Engineer: The target is a protein-tyrosine-phosphatase from Pseudomonadota: MRVLFVCLGNICRSPTAEAVLRQRLQQAGLAERIEVDSAGTGDWHVGKAPDPRTQEAASRRGYDLSGLRGRQVSADDFSRFDLVLAMDGANLRDLQRMRPAQARGELDLYLRRYDLAVDEVPDPYYGGTEGFEQVLDLLEQASDALLIELKGRL

The starting nanobody, numbered sequentially like the target, is: QVQLQESGGGLVQAGGSLRLSCAASGSSISDRSMGWYRQAPGKEREFVAGISSTGYTNYADSVKGRFTISRDNAKNTVYLQMNSLKPEDTAVYYCAVAEFPGIILSESRRNMVDYWGQGTQVTVSS

Analyst: All structures and changes in binding here are computed, not measured.

Engineer: What happens with binder Asn58 to Gly in CDR2 and Arg109 to Phe in CDR3?

Analyst: Predicted affinity is much lower, and the variant has no reliable placement. Asn58 originally rests against target Arg69. Arg109 forms a salt bridge with target Asp37 and hydrogen bonds to the backbone of Ser38 and Arg69. Phenylalanine can do neither, a plausible cause of the drop.

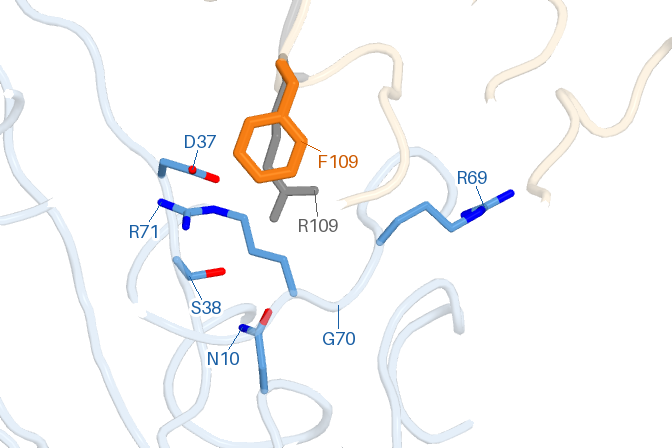
Binder Arg109 to Phe near target Asp37, Ser38 and Arg69, with the old side chain gray, the new orange and target residues blue. Here and below, any dashes link polar atoms that lie close in one sampled model; the text goes by what most predictions agree on, which may be fewer bonds.

Engineer: What about Phe100 to Ile and Ser106 to Tyr, both in CDR3?

Analyst: This variant is predicted to bind far worse, with its position uncertain. Phe100 lies against the target's helical Asp76 and Arg80, and Ser106 against Arg69 in a loop. Losing the flat ring or crowding the serine's site could be responsible.

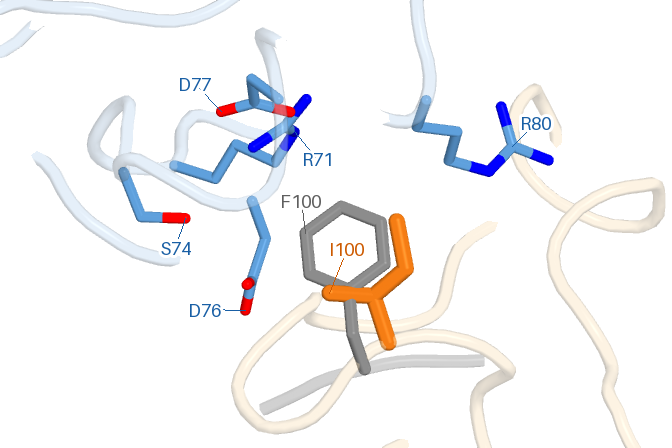
Binder Phe100 to Ile, with target Asp76, Asp77 and Arg80.

Engineer: And Tyr59 to Asp in CDR2, with Glu99 to Asp in CDR3?

Analyst: Predicted affinity is essentially unchanged, so the starting design remains the running best. Position 59 keeps its hydrogen bond to target Arg69, which uses the binder's backbone. The shorter Asp99 loses the salt bridge to target Arg80, suggesting that link is dispensable.

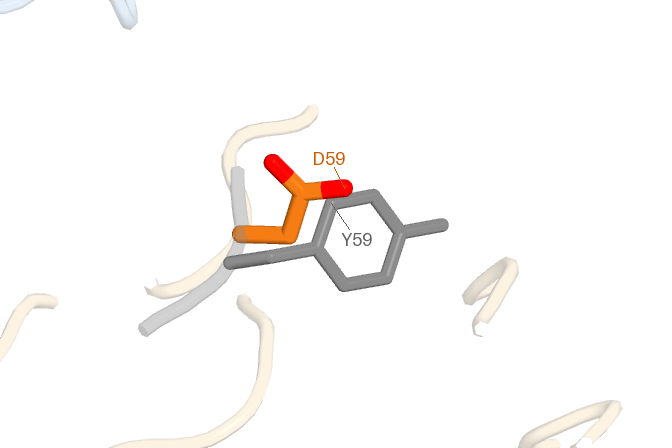
Binder Tyr59 to Asp, with no target residue close enough to draw.

Engineer: How do Tyr59 to Ile and Ser106 to Arg fare?

Analyst: They are predicted to impair binding severely, leaving no dependable model of the complex. Both original residues touch target Arg69. A long, positive side chain at 106 may clash with or repel that arginine, though Ile59 could contribute.

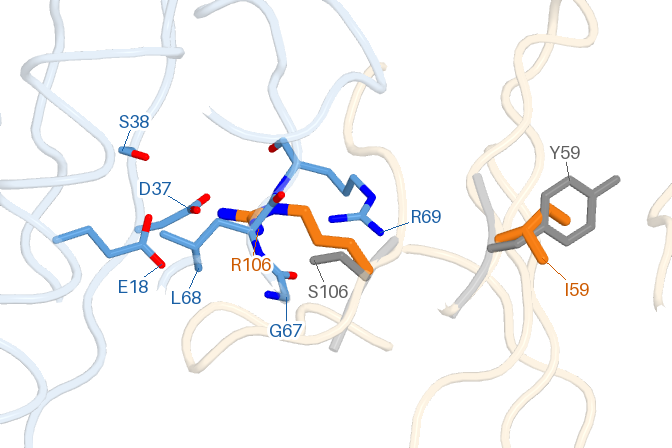
Binder Ser106 to Arg and Tyr59 to Ile, with target Gly67, Leu68 and Arg69.

Engineer: What of Phe100 to Tyr and Met112 to Tyr, both in CDR3?

Analyst: Predicted affinity is higher, and this becomes the running best. Tyr100 keeps the ring's contacts with target Asp76 and Arg80 and adds a hydrogen bond to Asp77. Like the methionine, Tyr112 touches target Asp37 and Phe81, but it also reaches Arg80 and hydrogen bonds to Asp37 and Arg71. Rings bearing hydroxyls seem to suit this charged surface, though their separate shares are unknown.

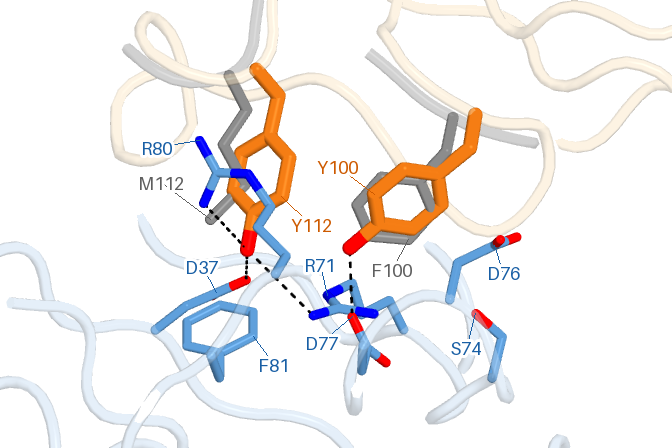
Binder Met112 to Tyr and Phe100 to Tyr, with target Asp37, Arg71, Asp77 and Arg80.

Engineer: From there, what about Arg109 to Leu and Tyr112 to Ala?

Analyst: The pair is predicted to bind much worse, and no clear binding mode emerges. Both original side chains engage Asp37 on a target strand. Neither leucine nor alanine offers its carboxylate a polar partner, which probably matters.

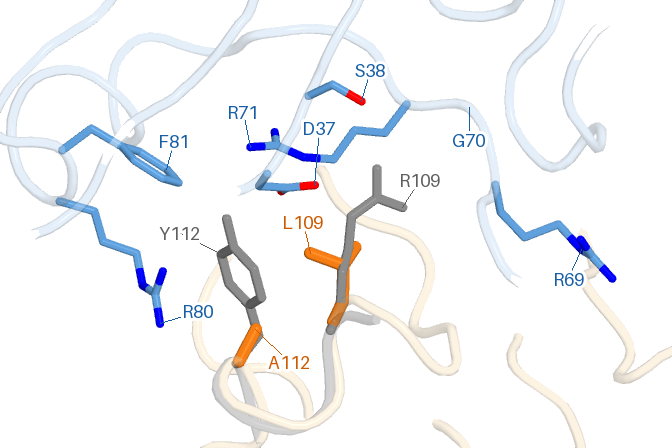
Binder Arg109 to Leu and Tyr112 to Ala, with target Asp37, Arg71 and Phe81.

Engineer: And Tyr56 to Val in CDR2, with Tyr100 to Glu?

Analyst: Predicted affinity is far lower, with the docking unresolved. Tyr56 covers Val46 in a target loop, and valine has less reach. Glu100 gives up the ring and would bring negative charge beside target Asp76 and Asp77. Either could hurt.

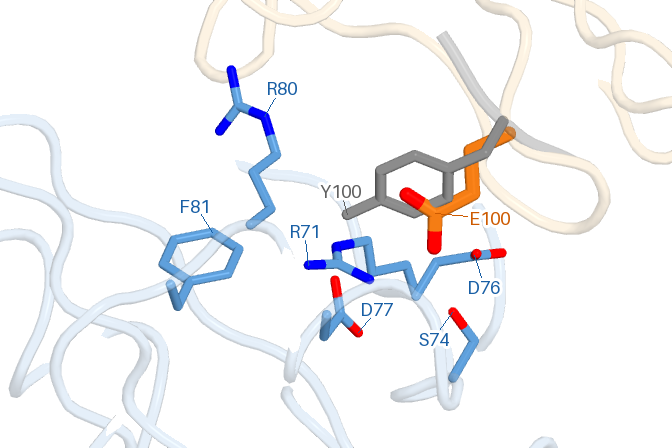
Binder Tyr100 to Glu, with target Asp76, Asp77 and Arg80.

Engineer: What comes of Glu99 to Asp with Arg109 to Met?

Analyst: These are predicted to impair binding greatly, and the nanobody cannot be placed reliably. Asp99 is tolerated in an earlier variant, so suspicion falls on Met109, which is long but cannot form arginine's salt bridge to target Asp37.

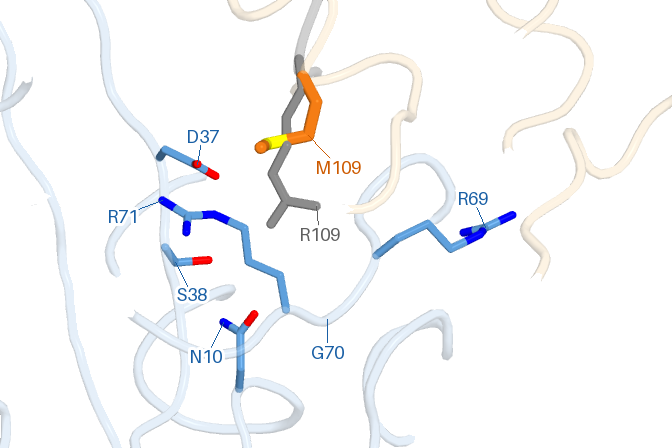
Binder Arg109 to Met, with target Asp37, Ser38 and Arg69.

Engineer: How about Ser106 to Arg with Ser108 to Gly, also in CDR3?

Analyst: Again predicted affinity is much lower, without a trustworthy arrangement. Arg106 may fit poorly beside target Arg69, as before. Ser108 only grazes the target around Gly67 and Leu68, but glycine could loosen the binder's loop.

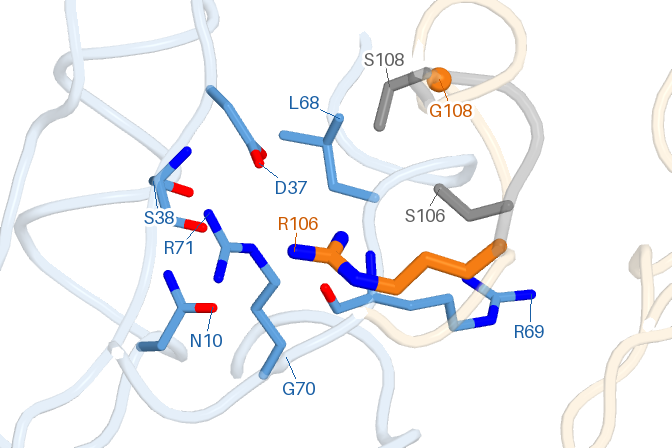
Binder Ser106 to Arg and Ser108 to Gly, with target Leu68 and Arg69.

Engineer: And Pro101 to Leu with Asn111 to Lys, both in CDR3?

Analyst: The variant is predicted to bind worse. Pro101 only brushes target Asp76, whereas Leu101's backbone hydrogen bonds to Ser74 and Asp76. However, Lys111 loses the asparagine's hydrogen bonds to target Glu35 and Arg80, and the Glu99 salt bridge and some contact with target Asp37 and Arg71 disappear. The losses apparently outweigh the gains.

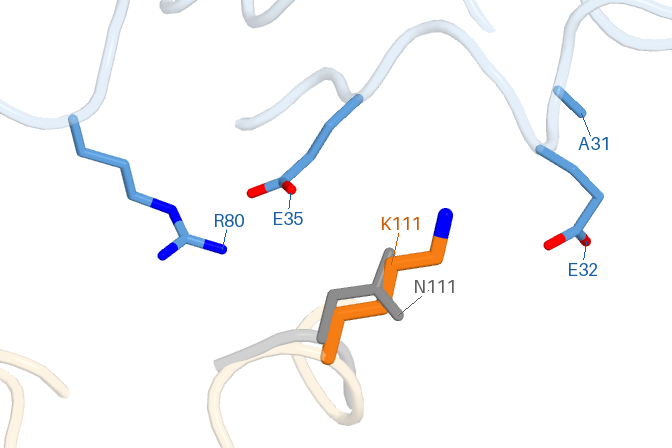
Binder Asn111 to Lys, with target Glu32, Glu35 and Arg80.

Engineer: What do Asn58 to Gly and Arg109 to Phe do now that Tyr100 and Tyr112 are present?

Analyst: Predicted affinity is far lower here too, and the complex is poorly defined. The tyrosines seemingly cannot compensate for removing Asn58's contact with target Arg69 together with Arg109's polar network.

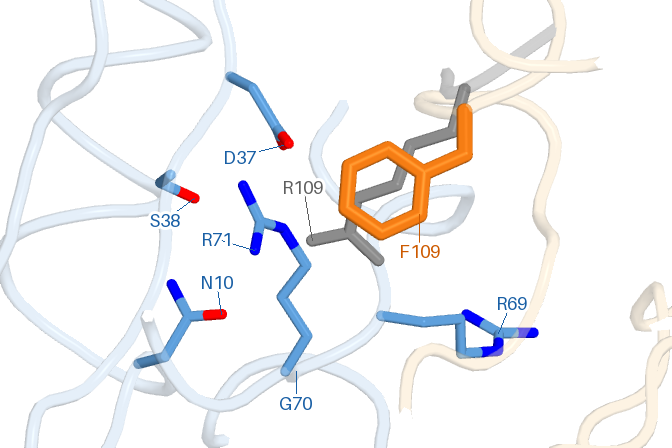
Binder Arg109 to Phe, with target Asp37, Ser38 and Arg71.

Engineer: What about Thr57 to Tyr with Asn58 to Gly, in CDR2?

Analyst: Together they are predicted to improve binding, giving a new running best. Thr57 has no stable contact, and Tyr57 only skims target Val46 and Gly47. Gly58 trades contact with Arg69 for a light touch on Gly47. The benefit may be indirect: binder Tyr56 gains a hydrogen bond to target Asp43, and Tyr100 gains others to the backbone of Asp76 and Asp77. Meanwhile Glu99 loses its salt bridge, and Ile104 and Tyr112 lose links to target Arg71. Since Gly58 is acceptable here, Phe109 is the likelier culprit earlier.

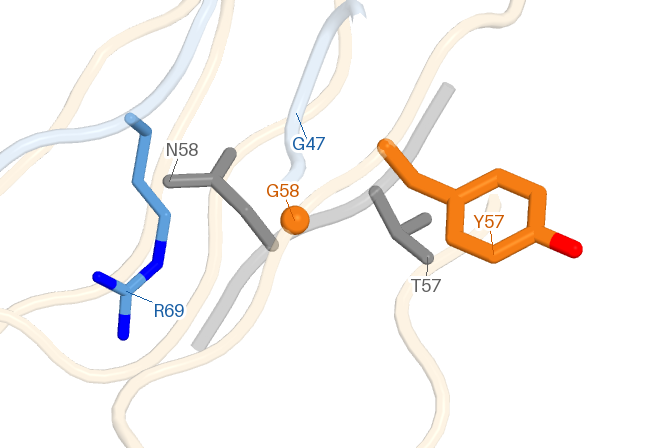
Binder Asn58 to Gly and Thr57 to Tyr, with target Gly47 and Arg69.

Engineer: Building on that, what about Pro101 to Ser and Tyr112 to Phe?

Analyst: Predicted affinity is much lower. Phe112 still touches target Arg80 but loses all contact with Asp37, including the hydrogen bond, which implicates the missing hydroxyl. Ser101 also meets target Asp76 more loosely than proline, and binder Ser108 loses its backbone hydrogen bond to Gly67.

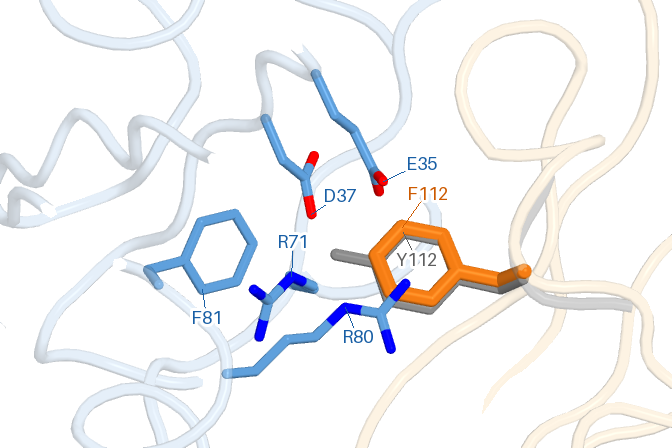
Binder Tyr112 to Phe, with target Asp37 and Arg80.

Engineer: And Tyr100 to His with Tyr112 to Phe?

Analyst: This is predicted to bind far worse, with no settled orientation. Phe112 cannot hydrogen bond to target Asp37, and the shorter histidine may miss Tyr100's bonds to Asp76 and Asp77.

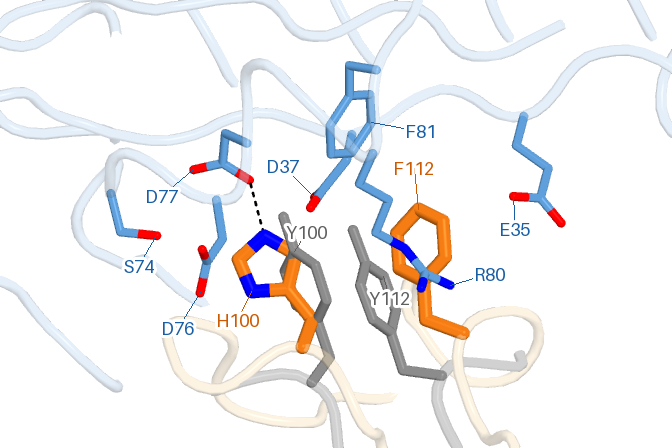
Binder Tyr112 to Phe and Tyr100 to His, with target Asp37, Asp76 and Asp77.

Engineer: How does Tyr59 to Arg fare with Ile104 to Met in CDR3?

Analyst: Predicted affinity is lower. Arg59 keeps the backbone hydrogen bond to target Arg69, and Met104 settles against Gly47, which isoleucine only grazes. Binder Ser108 loses its backbone bond to target Gly67, but the contacts do not reveal which replacement is responsible.

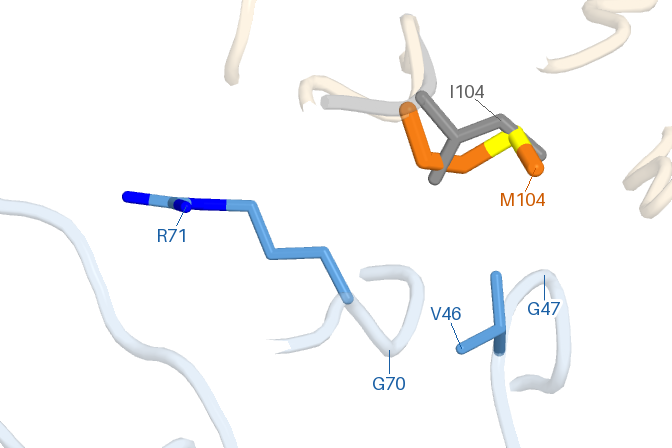
Binder Ile104 to Met, with target Val46, Gly47 and Arg71.

Engineer: What about Ile104 to Pro with Tyr112 to Phe?

Analyst: They are predicted to impair binding sharply, leaving the placement in doubt. Ile104 makes little contact, but proline could distort CDR3. Phe112 again removes the hydroxyl that bonds to target Asp37.

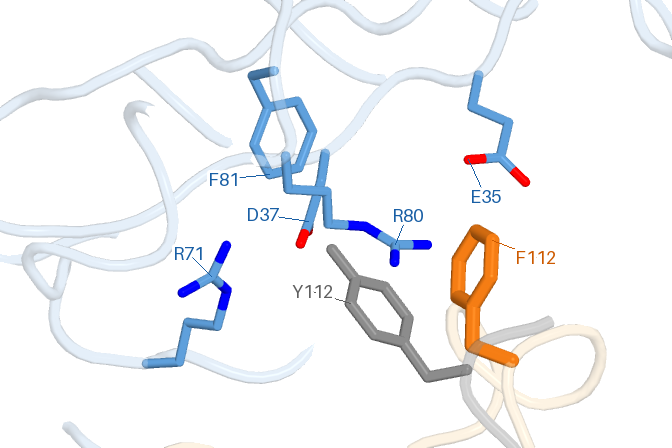
Binder Tyr112 to Phe, with target Glu35, Asp37 and Arg80.

Engineer: And Tyr100 to Asp with Ile103 to Phe, in CDR3?

Analyst: The variant is predicted to bind much worse, without a credible docked structure. Asp100 would put negative charge near target Asp76 and Asp77, as glutamate does. Ile103 rests against target Arg71, where phenylalanine may be too bulky.

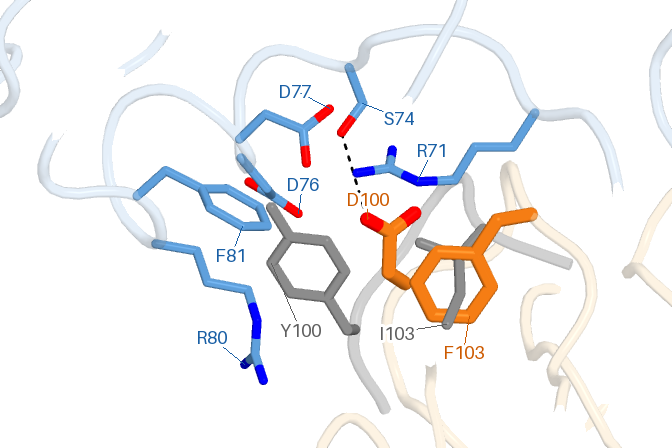
Binder Tyr100 to Asp and Ile103 to Phe, with target Arg71, Asp76 and Asp77.

Engineer: Which design comes out best overall?

Analyst: The one carrying Thr57 to Tyr, Asn58 to Gly, Phe100 to Tyr and Met112 to Tyr. It is predicted to bind far better than the start, with a confidently modelled interface: QVQLQESGGGLVQAGGSLRLSCAASGSSISDRSMGWYRQAPGKEREFVAGISSTGYYGYADSVKGRFTISRDNAKNTVYLQMNSLKPEDTAVYYCAVAEYPGIILSESRRNYVDYWGQGTQVTVSS

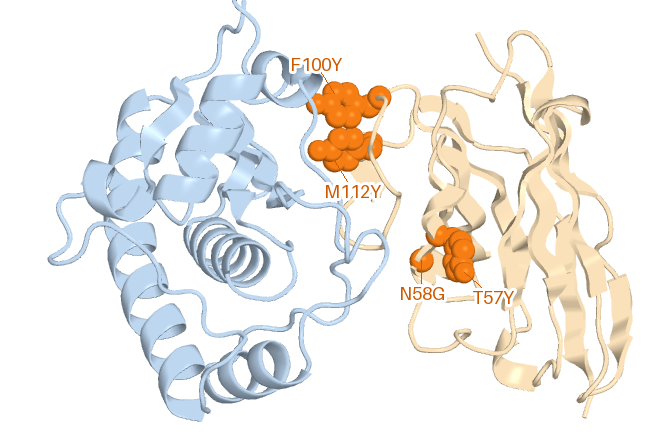
The final complex, with the target pale blue, the binder pale orange and side chains that differ from the start as orange spheres.

Engineer: What does this target want from a binder?

Analyst: The predictions favor a CDR3 that pairs close packing with hydrogen bonds. Binder Arg109 and Tyr112 hold target Asp37, Tyr100 engages Asp76, Asp77 and Arg80, and Asn111 bonds to Glu35. Small Ser106 fits against target Arg69, while Ser108's backbone bonds to Gly67. Outside CDR3, Tyr56 meets target Asp43 and Val46, with the Tyr57 and Gly58 pair favored beside it, and Tyr59's backbone and framework Asp61 engage Arg69.

The predictions disfavor hydrophobic replacements at 109, bulky residues at 106, acids at 100, and phenylalanine or alanine at 112. Because replacements always come in pairs, each single-position preference remains an inference.